# Side-chain replacements in a nanobody modelled against a Ner DNA-binding protein

The target was a Ner winged helix-turn-helix DNA-binding domain-containing protein from Alphaproteobacteria.

Target sequence: MGKPKTVLDWQAIKAEVHRRGMTLTALAVRSGFHQSLLRKLNTTTHYEGQAALAAFIDQRPEDLWPTRYPKKTSGILDTAKWPPLESQKSNDHVDIRAAA

Starting nanobody, numbered sequentially along the chain: QVQLQESGGGLVMTGGSLRLSCAVSGRAVSTLTMAWFRQAPGKEREFVSGMLPVIGMTYSADSVKDRFTISRDKTKNTVYLQMNSLKPEDTAVYYCAAKELGSGRRRFAEENMAYWGQGTQVTVSS

The predicted pose of the binder on its target:
Amino acid sequence: MGKPKTVLDWQAIKAEVHRRGMTLTALAVRSGFHQSLLRKLNTTTHYEGQAALAAFIDQRPEDLWPTRYPKKTSGILDTAKWPPLESQKSNDHVDIRAAA
Amino acid sequence: QVQLQESGGGLVMTGGSLRLSCAVSGRAVSTLTMAWFRQAPGKEREFVSGMLPVIGMTYSADSVKDRFTISRDKTKNTVYLQMNSLKPEDTAVYYCAAKELGSGRRRFAEENMAYWGQGTQVTVSS
């Protein structure tokens, strides 16, 4: 009857990005990240990158990466010794024109 | 309960400008896929402009992309449509619409929108 709902694996996530006319490299740059960040999400947790990728393909990030949630903090970076710098990029509006 | 209320419509001359507002209640605007649609007399409702949740990437229909700009203000929980260089063919009822993440379907398809405002009339006269 109906098919069971499946969690997209990494290959399916990439395929969905490509089906929508986007590459991971371009999406990373357009989202304000380093160009390689989204390609690394298969193996490396990055919550802001995960949220951006998930929003682009109309999925919740916790549905795509269920074992990475609830959010965890890194144990390596000591923010007491190295306080965060100014926020890099967080835009509520990005002017993206359709390209032929 | 998500509710959407449009405002800012009215009568404007060709070449003029108008800014529509869509007040969102019941949910933070940055968590929703937001879109503007319009329906001209005798025509089907069509997509105008939209904004993704989280990252705020925007999309606009080709007929308006150089003239209309969607934006949001998270403090006021409001989405705007800035309409410049208005033409008589922009005359329509403008609707704010929204949906949540999680379907993986076409994100700006009219049939996928879960919440709709009641609409605001924009009339562009010669």

All structures and binding outcomes described here were computational predictions rather than measurements.

## 1. Ile55→Arg

The Ile55→Arg mutant showed greatly diminished predicted binding. In the template, the best design at each step, Ile55 of the binder's CDR2 loop rested against target Ala52. Arginine gave no reliable model of the complex, perhaps because a long, charged side chain suited this nonpolar contact poorly. The starting design remained the template.

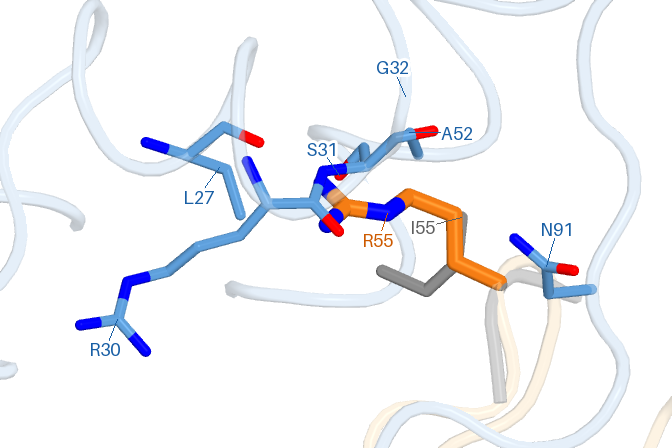
Ile55→Arg overlaid on the template's pose near target Arg30, Ser31 and Ala52, with the old side chain gray, the new one orange and target residues blue. Throughout, dashed lines are the polar contacts of just the one model drawn; the description keeps to bonds found in a majority of the models.

## 2. Leu101→Thr

The net result of Leu101→Thr in CDR3 was much poorer predicted binding. Leucine had lain against target Ala55, Gln59 and Arg60, whereas the threonine variant could not be placed with confidence. Shorter and more polar, threonine probably lacked the reach to cover this surface. It was discarded.

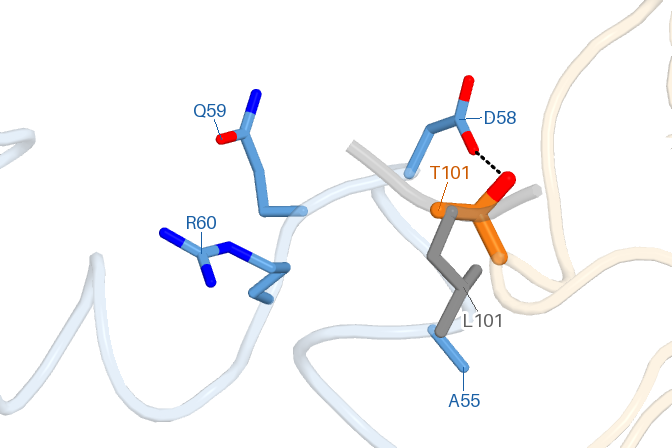
Leu101→Thr with target Ala55, Asp58, Gln59 and Arg60.

## 3. Arg107→Pro

Arg107→Pro in CDR3 strongly destabilized the modelled complex. Arginine had hydrogen-bonded to the backbone of target Phe56, although it lay near the like charge of target Arg20. With proline, no dependable binding mode emerged. Proline cannot donate a hydrogen bond and restricts the backbone, which may have outweighed any relief of repulsion. The template was unchanged.

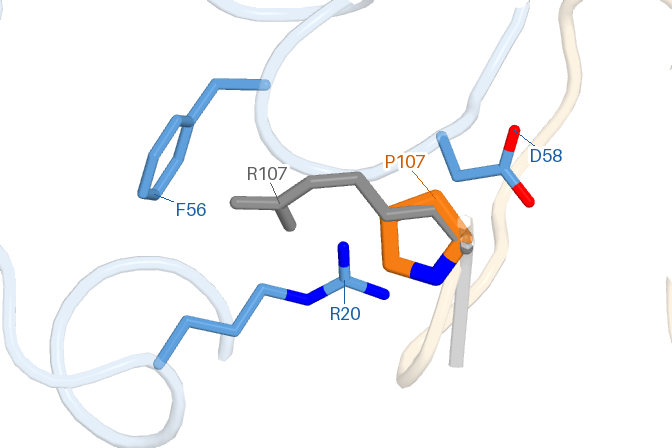
Arg107→Pro overlaid on the template's pose beside target Arg20, Phe56 and Asp58.

## 4. Tyr59→Met

When Tyr59→Met was introduced into CDR2, predicted binding improved. Tyrosine had only grazed target Phe56, while methionine packed against Ala100 at the target's C-terminus. A flexible, nonpolar chain may have fitted here more easily than a rigid ring, though this small contact hardly explained the gain alone. The variant became the template.

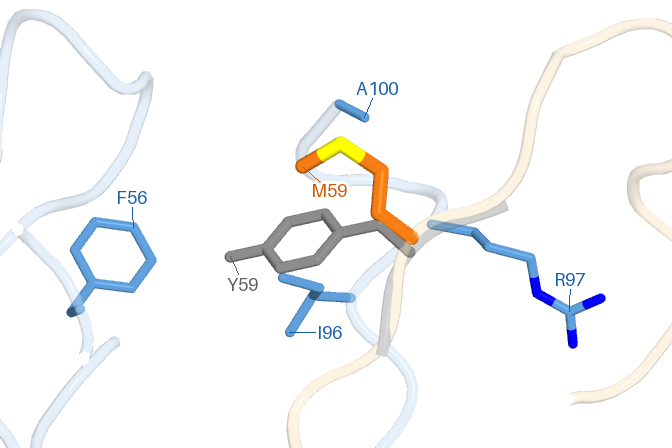
Tyr59→Met with target Phe56, Ile96, Arg97 and Ala100.

## 5. Met57→Trp

Predicted binding was diminished in the Met57→Trp mutant. In the new template, this CDR2 methionine contacted target Leu27, Arg30, Phe56 and Ile96. Tryptophan kept these partners and added target Met22, so lost contacts did not explain the result. The bulky ring may have fitted less comfortably, and methionine was retained.

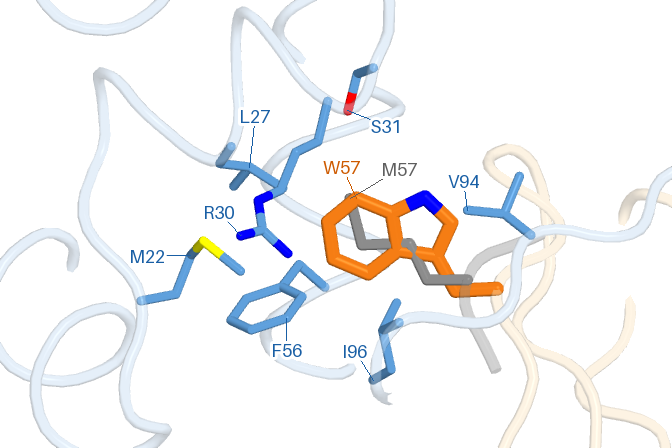
Met57→Trp among target Met22, Leu27, Arg30, Phe56 and Ile96.

## 6. Thr58→Val

Overall, Thr58→Val left predicted binding essentially unaffected. The CDR2 threonine had merely brushed target Ile96 and Arg97, and valine made no persistent contact. Exchanging a hydroxyl for a methyl group apparently mattered little at the edge of the interface. The template kept threonine.

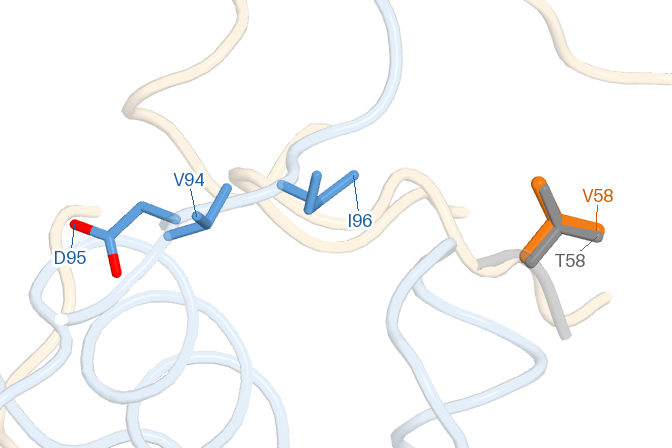
Thr58→Val near target Val94, Asp95 and Ile96.

## 7. Ser103→Tyr

The outcome of Ser103→Tyr was a severely destabilized model of the complex. This CDR3 serine had hydrogen-bonded to target Asp58 through its backbone and side chain. The tyrosine variant found no credible pose, suggesting that a large ring could not be accommodated where the loop ran so close to the target. It was not carried forward.

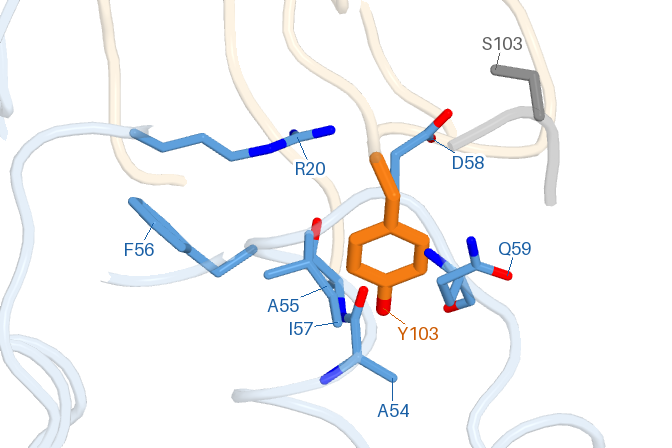
Ser103→Tyr overlaid on the template's pose near target Arg20, Asp58 and Gln59.

## 8. Gly104→Asp

With Gly104→Asp in CDR3, predicted binding weakened. The glycine backbone had hydrogen-bonded to target Arg20 and Asp58, including the main chain of Asp58. Aspartate lost these bonds and only skimmed target Gln59 in a shifted pose. Added bulk and a negative charge near target Asp58 were both plausible causes. Glycine was kept.

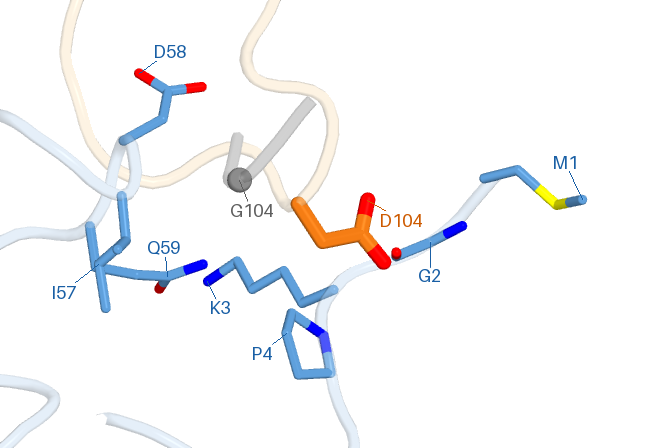
Gly104→Asp with target Lys3, Ile57, Asp58 and Gln59.

## 9. Ile55→Tyr

The Ile55→Tyr mutant had sharply reduced predicted binding. Isoleucine had packed against target Ala52 and Phe56. Tyrosine kept Ala52 but exchanged Phe56 for target Ser31 and Phe33, while the binder's Val54 lost its contact with target Ala55. Together with the arginine result, this suggested that the site preferred a compact aliphatic side chain. The template stood.

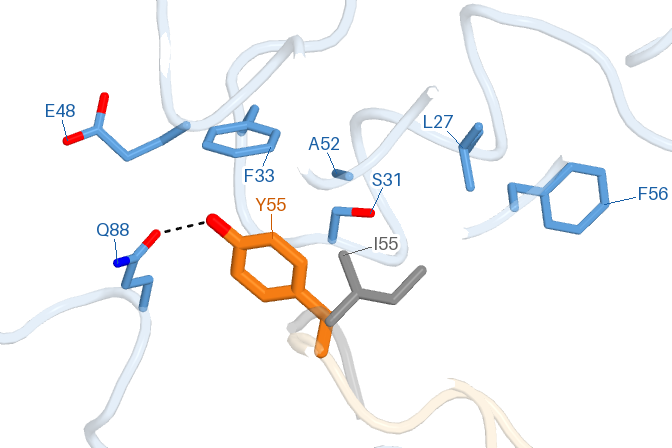
Ile55→Tyr with target Ser31, Phe33, Ala52 and Phe56.

## 10. Ser103→Gly

On balance, Ser103→Gly improved predicted binding. Serine's hydrogen bonds to target Asp58 disappeared, and glycine only lightly touched target Asp58 and Gln59. However, the pose shifted, and the binder gained hydrogen bonds from the Gly102 backbone to target Asp58 and from Arg107 to the backbone of target Ala55. Removing the side chain probably let the loop settle more favorably. This variant became the template.

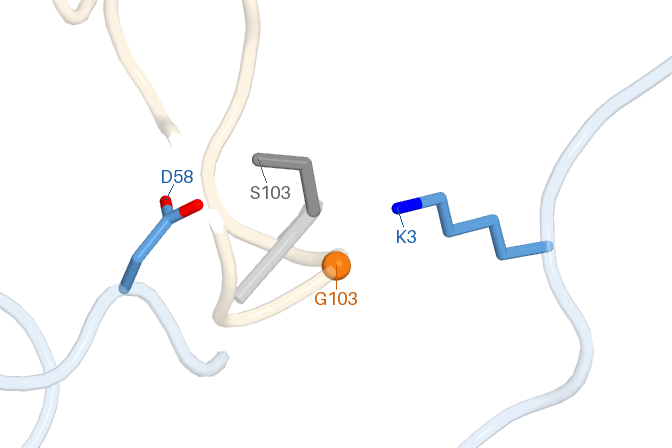
Ser103→Gly with target Lys3 and Asp58.

## 11. Leu101→Met

Leu101→Met left the predicted stability of the complex about the same. Methionine preserved leucine's contact with target Ala55, but not those with target Gln59 and Arg60. The backbone of binder Gly103 gained a hydrogen bond to target Asp58, and that of Arg105 to target Arg20 and Asp58. Meanwhile, binder Arg107 lost its hold on target Ala55 and Asp58. Unlike threonine, methionine seemed long and nonpolar enough to substitute, but leucine stayed in the template.

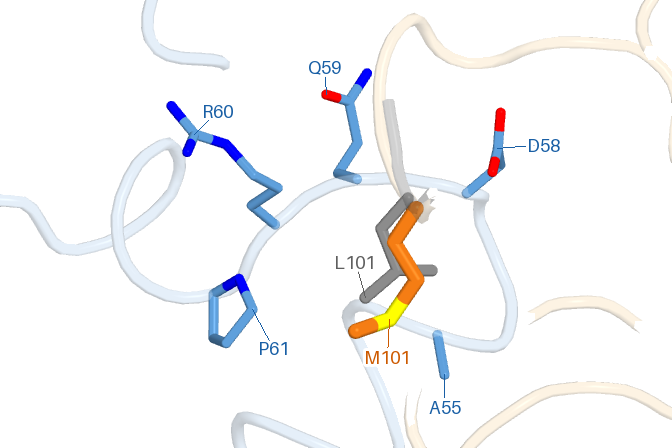
Leu101→Met with target Ala55, Gln59 and Arg60.

## 12. Gly103→Leu

Once Gly103→Leu was introduced, predicted binding fell. Like glycine, leucine made only glancing contact with target Asp58 and Gln59. The backbone of binder Arg105 gained a hydrogen bond to target Asp58, but binder Arg107 lost its bond to target Ala55 and its packing against Asp58. As with tyrosine, bulk here appeared to disturb the loop, and glycine was retained.

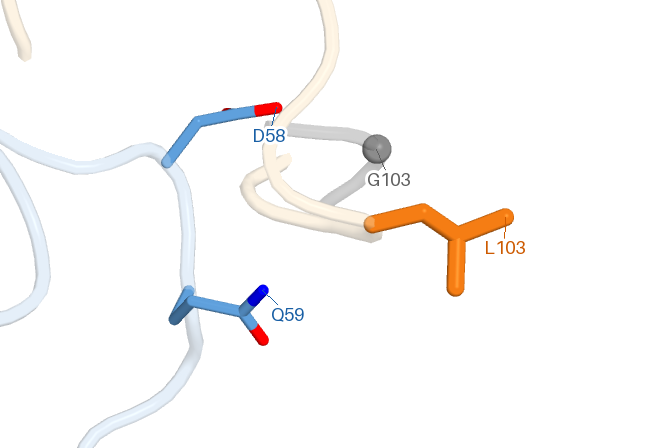
Gly103→Leu near target Asp58 and Gln59, with the previous binder overlaid on the new pose.

## 13. Gly102→Thr

In the Gly102→Thr mutant, predicted binding was greatly diminished. The backbone of this CDR3 glycine had hydrogen-bonded to target Asp58, which threonine scarcely touched. Binder Gly103 gained a main-chain bond to that aspartate, but Gly104 lost its own, and Arg107 lost its bond to target Ala55. The β-branched residue probably could not adopt glycine's conformation. The replacement was rejected.

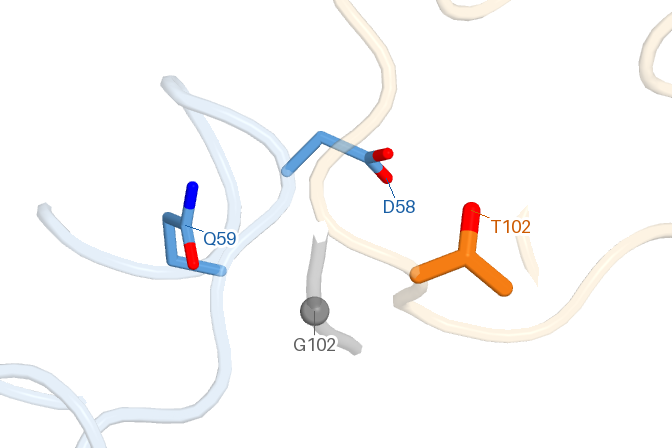
Gly102→Thr beside target Asp58 and Gln59.

## 14. Leu52→Glu

The overall effect of Leu52→Glu in CDR2 was far poorer predicted binding. Leucine had packed against target Phe56, and with glutamate the binder could not be positioned reliably. Pressing a carboxylate against an aromatic ring would likely cost hydration with little in return. Leucine remained.

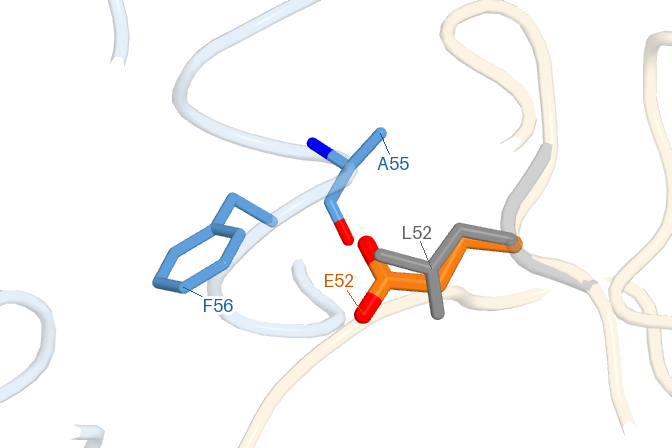
Leu52→Glu overlaid on the template's pose beside target Ala55 and Phe56.

## 15. Arg107→His

Arg107→His stabilized the modelled complex. Histidine preserved arginine's hydrogen bonds to the backbone of target Ala55 and Phe56 and its packing against target Asp58, without the charge conflict near target Arg20. The backbone of binder Arg105 gained bonds to target Arg20 and Asp58. Elsewhere, binder Met57 lost contact with target Phe56, and Leu101 with target Gln59 and Arg60. Histidine is mostly neutral yet, unlike proline, can donate hydrogen bonds, which probably explained the gain. The variant became the template.

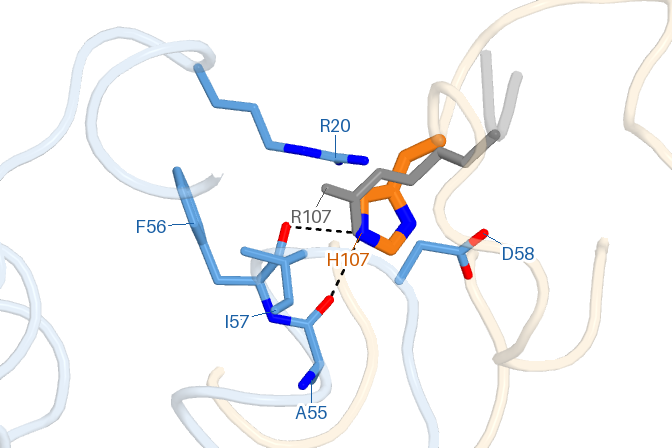
Arg107→His with target Arg20, Ala55, Phe56 and Asp58.

## 16. Gly102→Asn

When the binder carried Gly102→Asn, predicted binding weakened. Asparagine kept glycine's backbone bonds to target Asp58, but the pose shifted. Binder Met57 and Leu101 regained target Phe56 and Gln59, respectively, and Gly103 bonded to the main chain of target Asp58. In exchange, binder Gly104 and Arg105 lost hydrogen bonds to that aspartate, as did His107 to target Ala55. Asparagine tolerates glycine-like conformations better than threonine does, yet it too seemed to displace the loop. Glycine was kept.

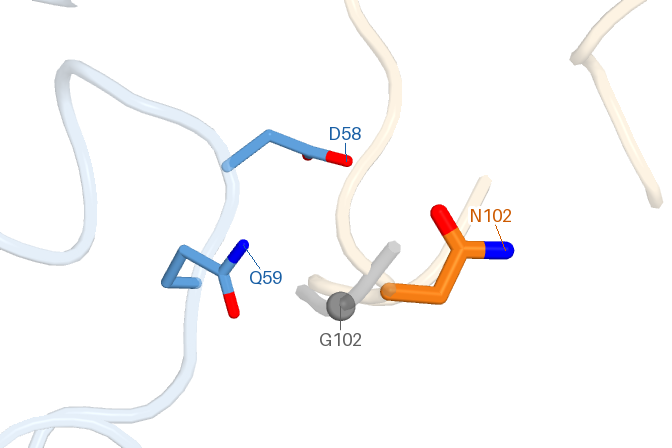
Gly102→Asn beside target Asp58 and Gln59.

## 17. Leu52→His

The Leu52→His mutant suffered a large loss of predicted binding. Leucine's packing against target Phe56 again gave way to a complex that could not be modelled with confidence. Since both charged glutamate and largely neutral histidine had this effect, the position appeared to need a nonpolar side chain. The template was unchanged.

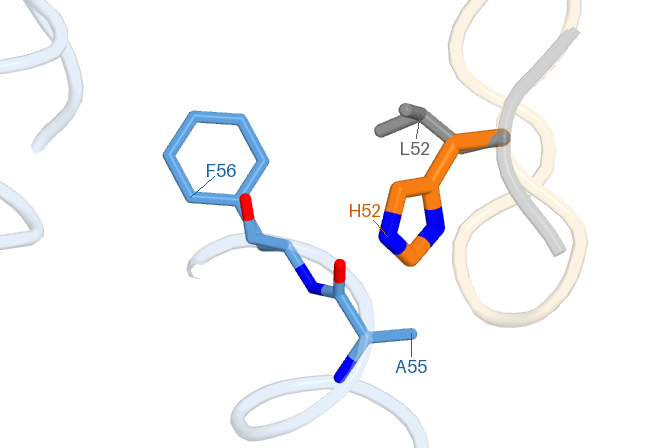
Leu52→His overlaid on the template's pose beside target Ala55 and Phe56.

## 18. Val54→Ile

In sum, Val54→Ile in CDR2 made no appreciable difference to predicted binding. Both residues packed against Ala51 and Ala55 on a target helix. This nonpolar patch apparently had room for the extra carbon but did not reward it, so valine remained.

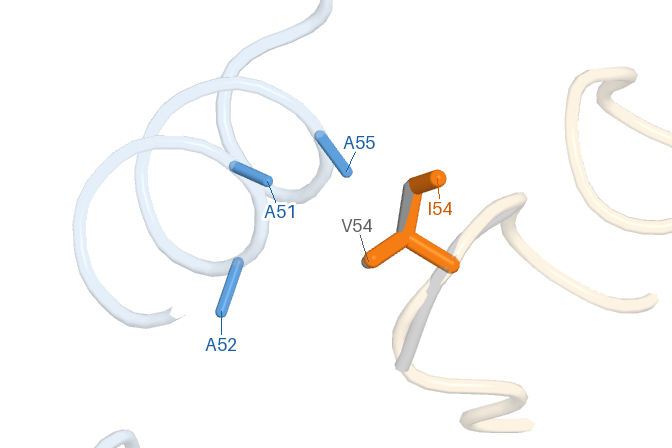
Val54→Ile with target Ala51, Ala52 and Ala55.

## 19. Arg105→Lys

Arg105→Lys in CDR3 left the modelled complex about as stable as before. Either residue bonded to target Arg20 and Asp58 through its backbone, which probably explained the tolerance. Binder Met57 traded target Arg30 for Phe56, and His107 traded its hydrogen bond to target Ala55 for one to target Arg20. The template kept arginine.

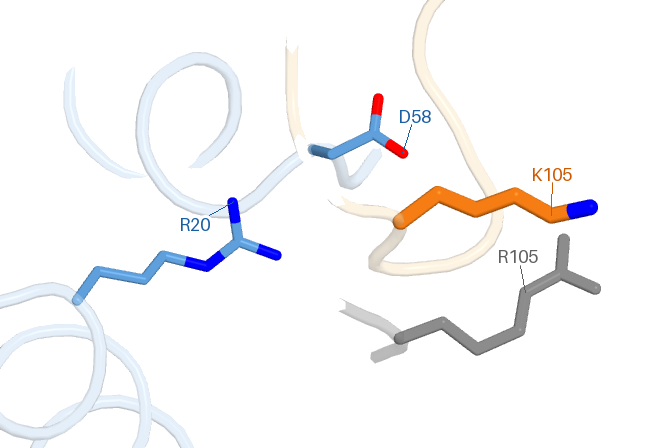
Arg105→Lys with target Arg20 and Asp58.

## The final design

The best design arose at step 15 and carried Tyr59→Met, Ser103→Gly and Arg107→His. Its interface was modelled with confidence, and its predicted binding was far better than that of the starting nanobody.

Final sequence: QVQLQESGGGLVMTGGSLRLSCAVSGRAVSTLTMAWFRQAPGKEREFVSGMLPVIGMTMSADSVKDRFTISRDKTKNTVYLQMNSLKPEDTAVYYCAAKELGGGRRHFAEENMAYWGQGTQVTVSS

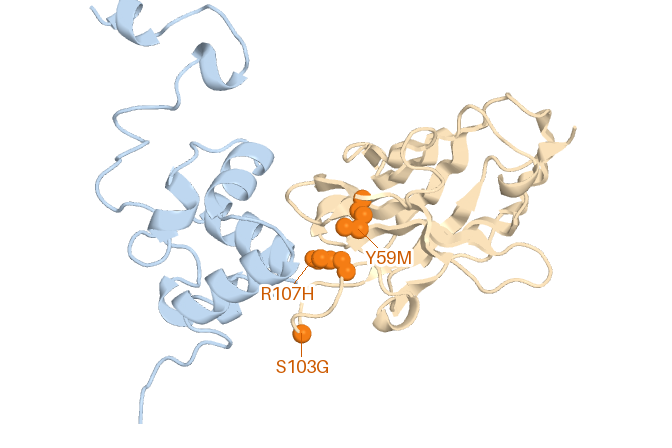
The whole final complex, with the target pale blue, the binder pale orange and side chains that differ from the start as orange spheres.

## What the predictions favored

The predictions favored aliphatic side chains against the target's helical surface. Binder Leu52 covered target Phe56, Val54 covered Ala51 and Ala55, Ile55 met Ala52, Met57 lay on Arg30, and Leu101 packed against Ala55 and Asp58. Isoleucine at binder position 54 and methionine at 101 were tolerated. Methionine was preferred to tyrosine at 59, although it made no lasting contact in the final model.

Around target Arg20 and Asp58, the models favored a close approach by the CDR3 backbone. Binder Gly102, Gly104 and Arg105 supplied main-chain hydrogen bonds, and Lys99 formed a salt bridge with target Asp58, though it was never varied. Glycine was the best residue tried at positions 102 to 104. Position 107 did best with histidine, a largely uncharged donor to the backbone of target Ala55 and Phe56.

The replacements to avoid, according to these predictions, were polar or charged residues at binder position 52, arginine or tyrosine at 55, tryptophan at 57, threonine at 101, proline at 107, and added bulk in the glycine stretch that ran along target Asp58.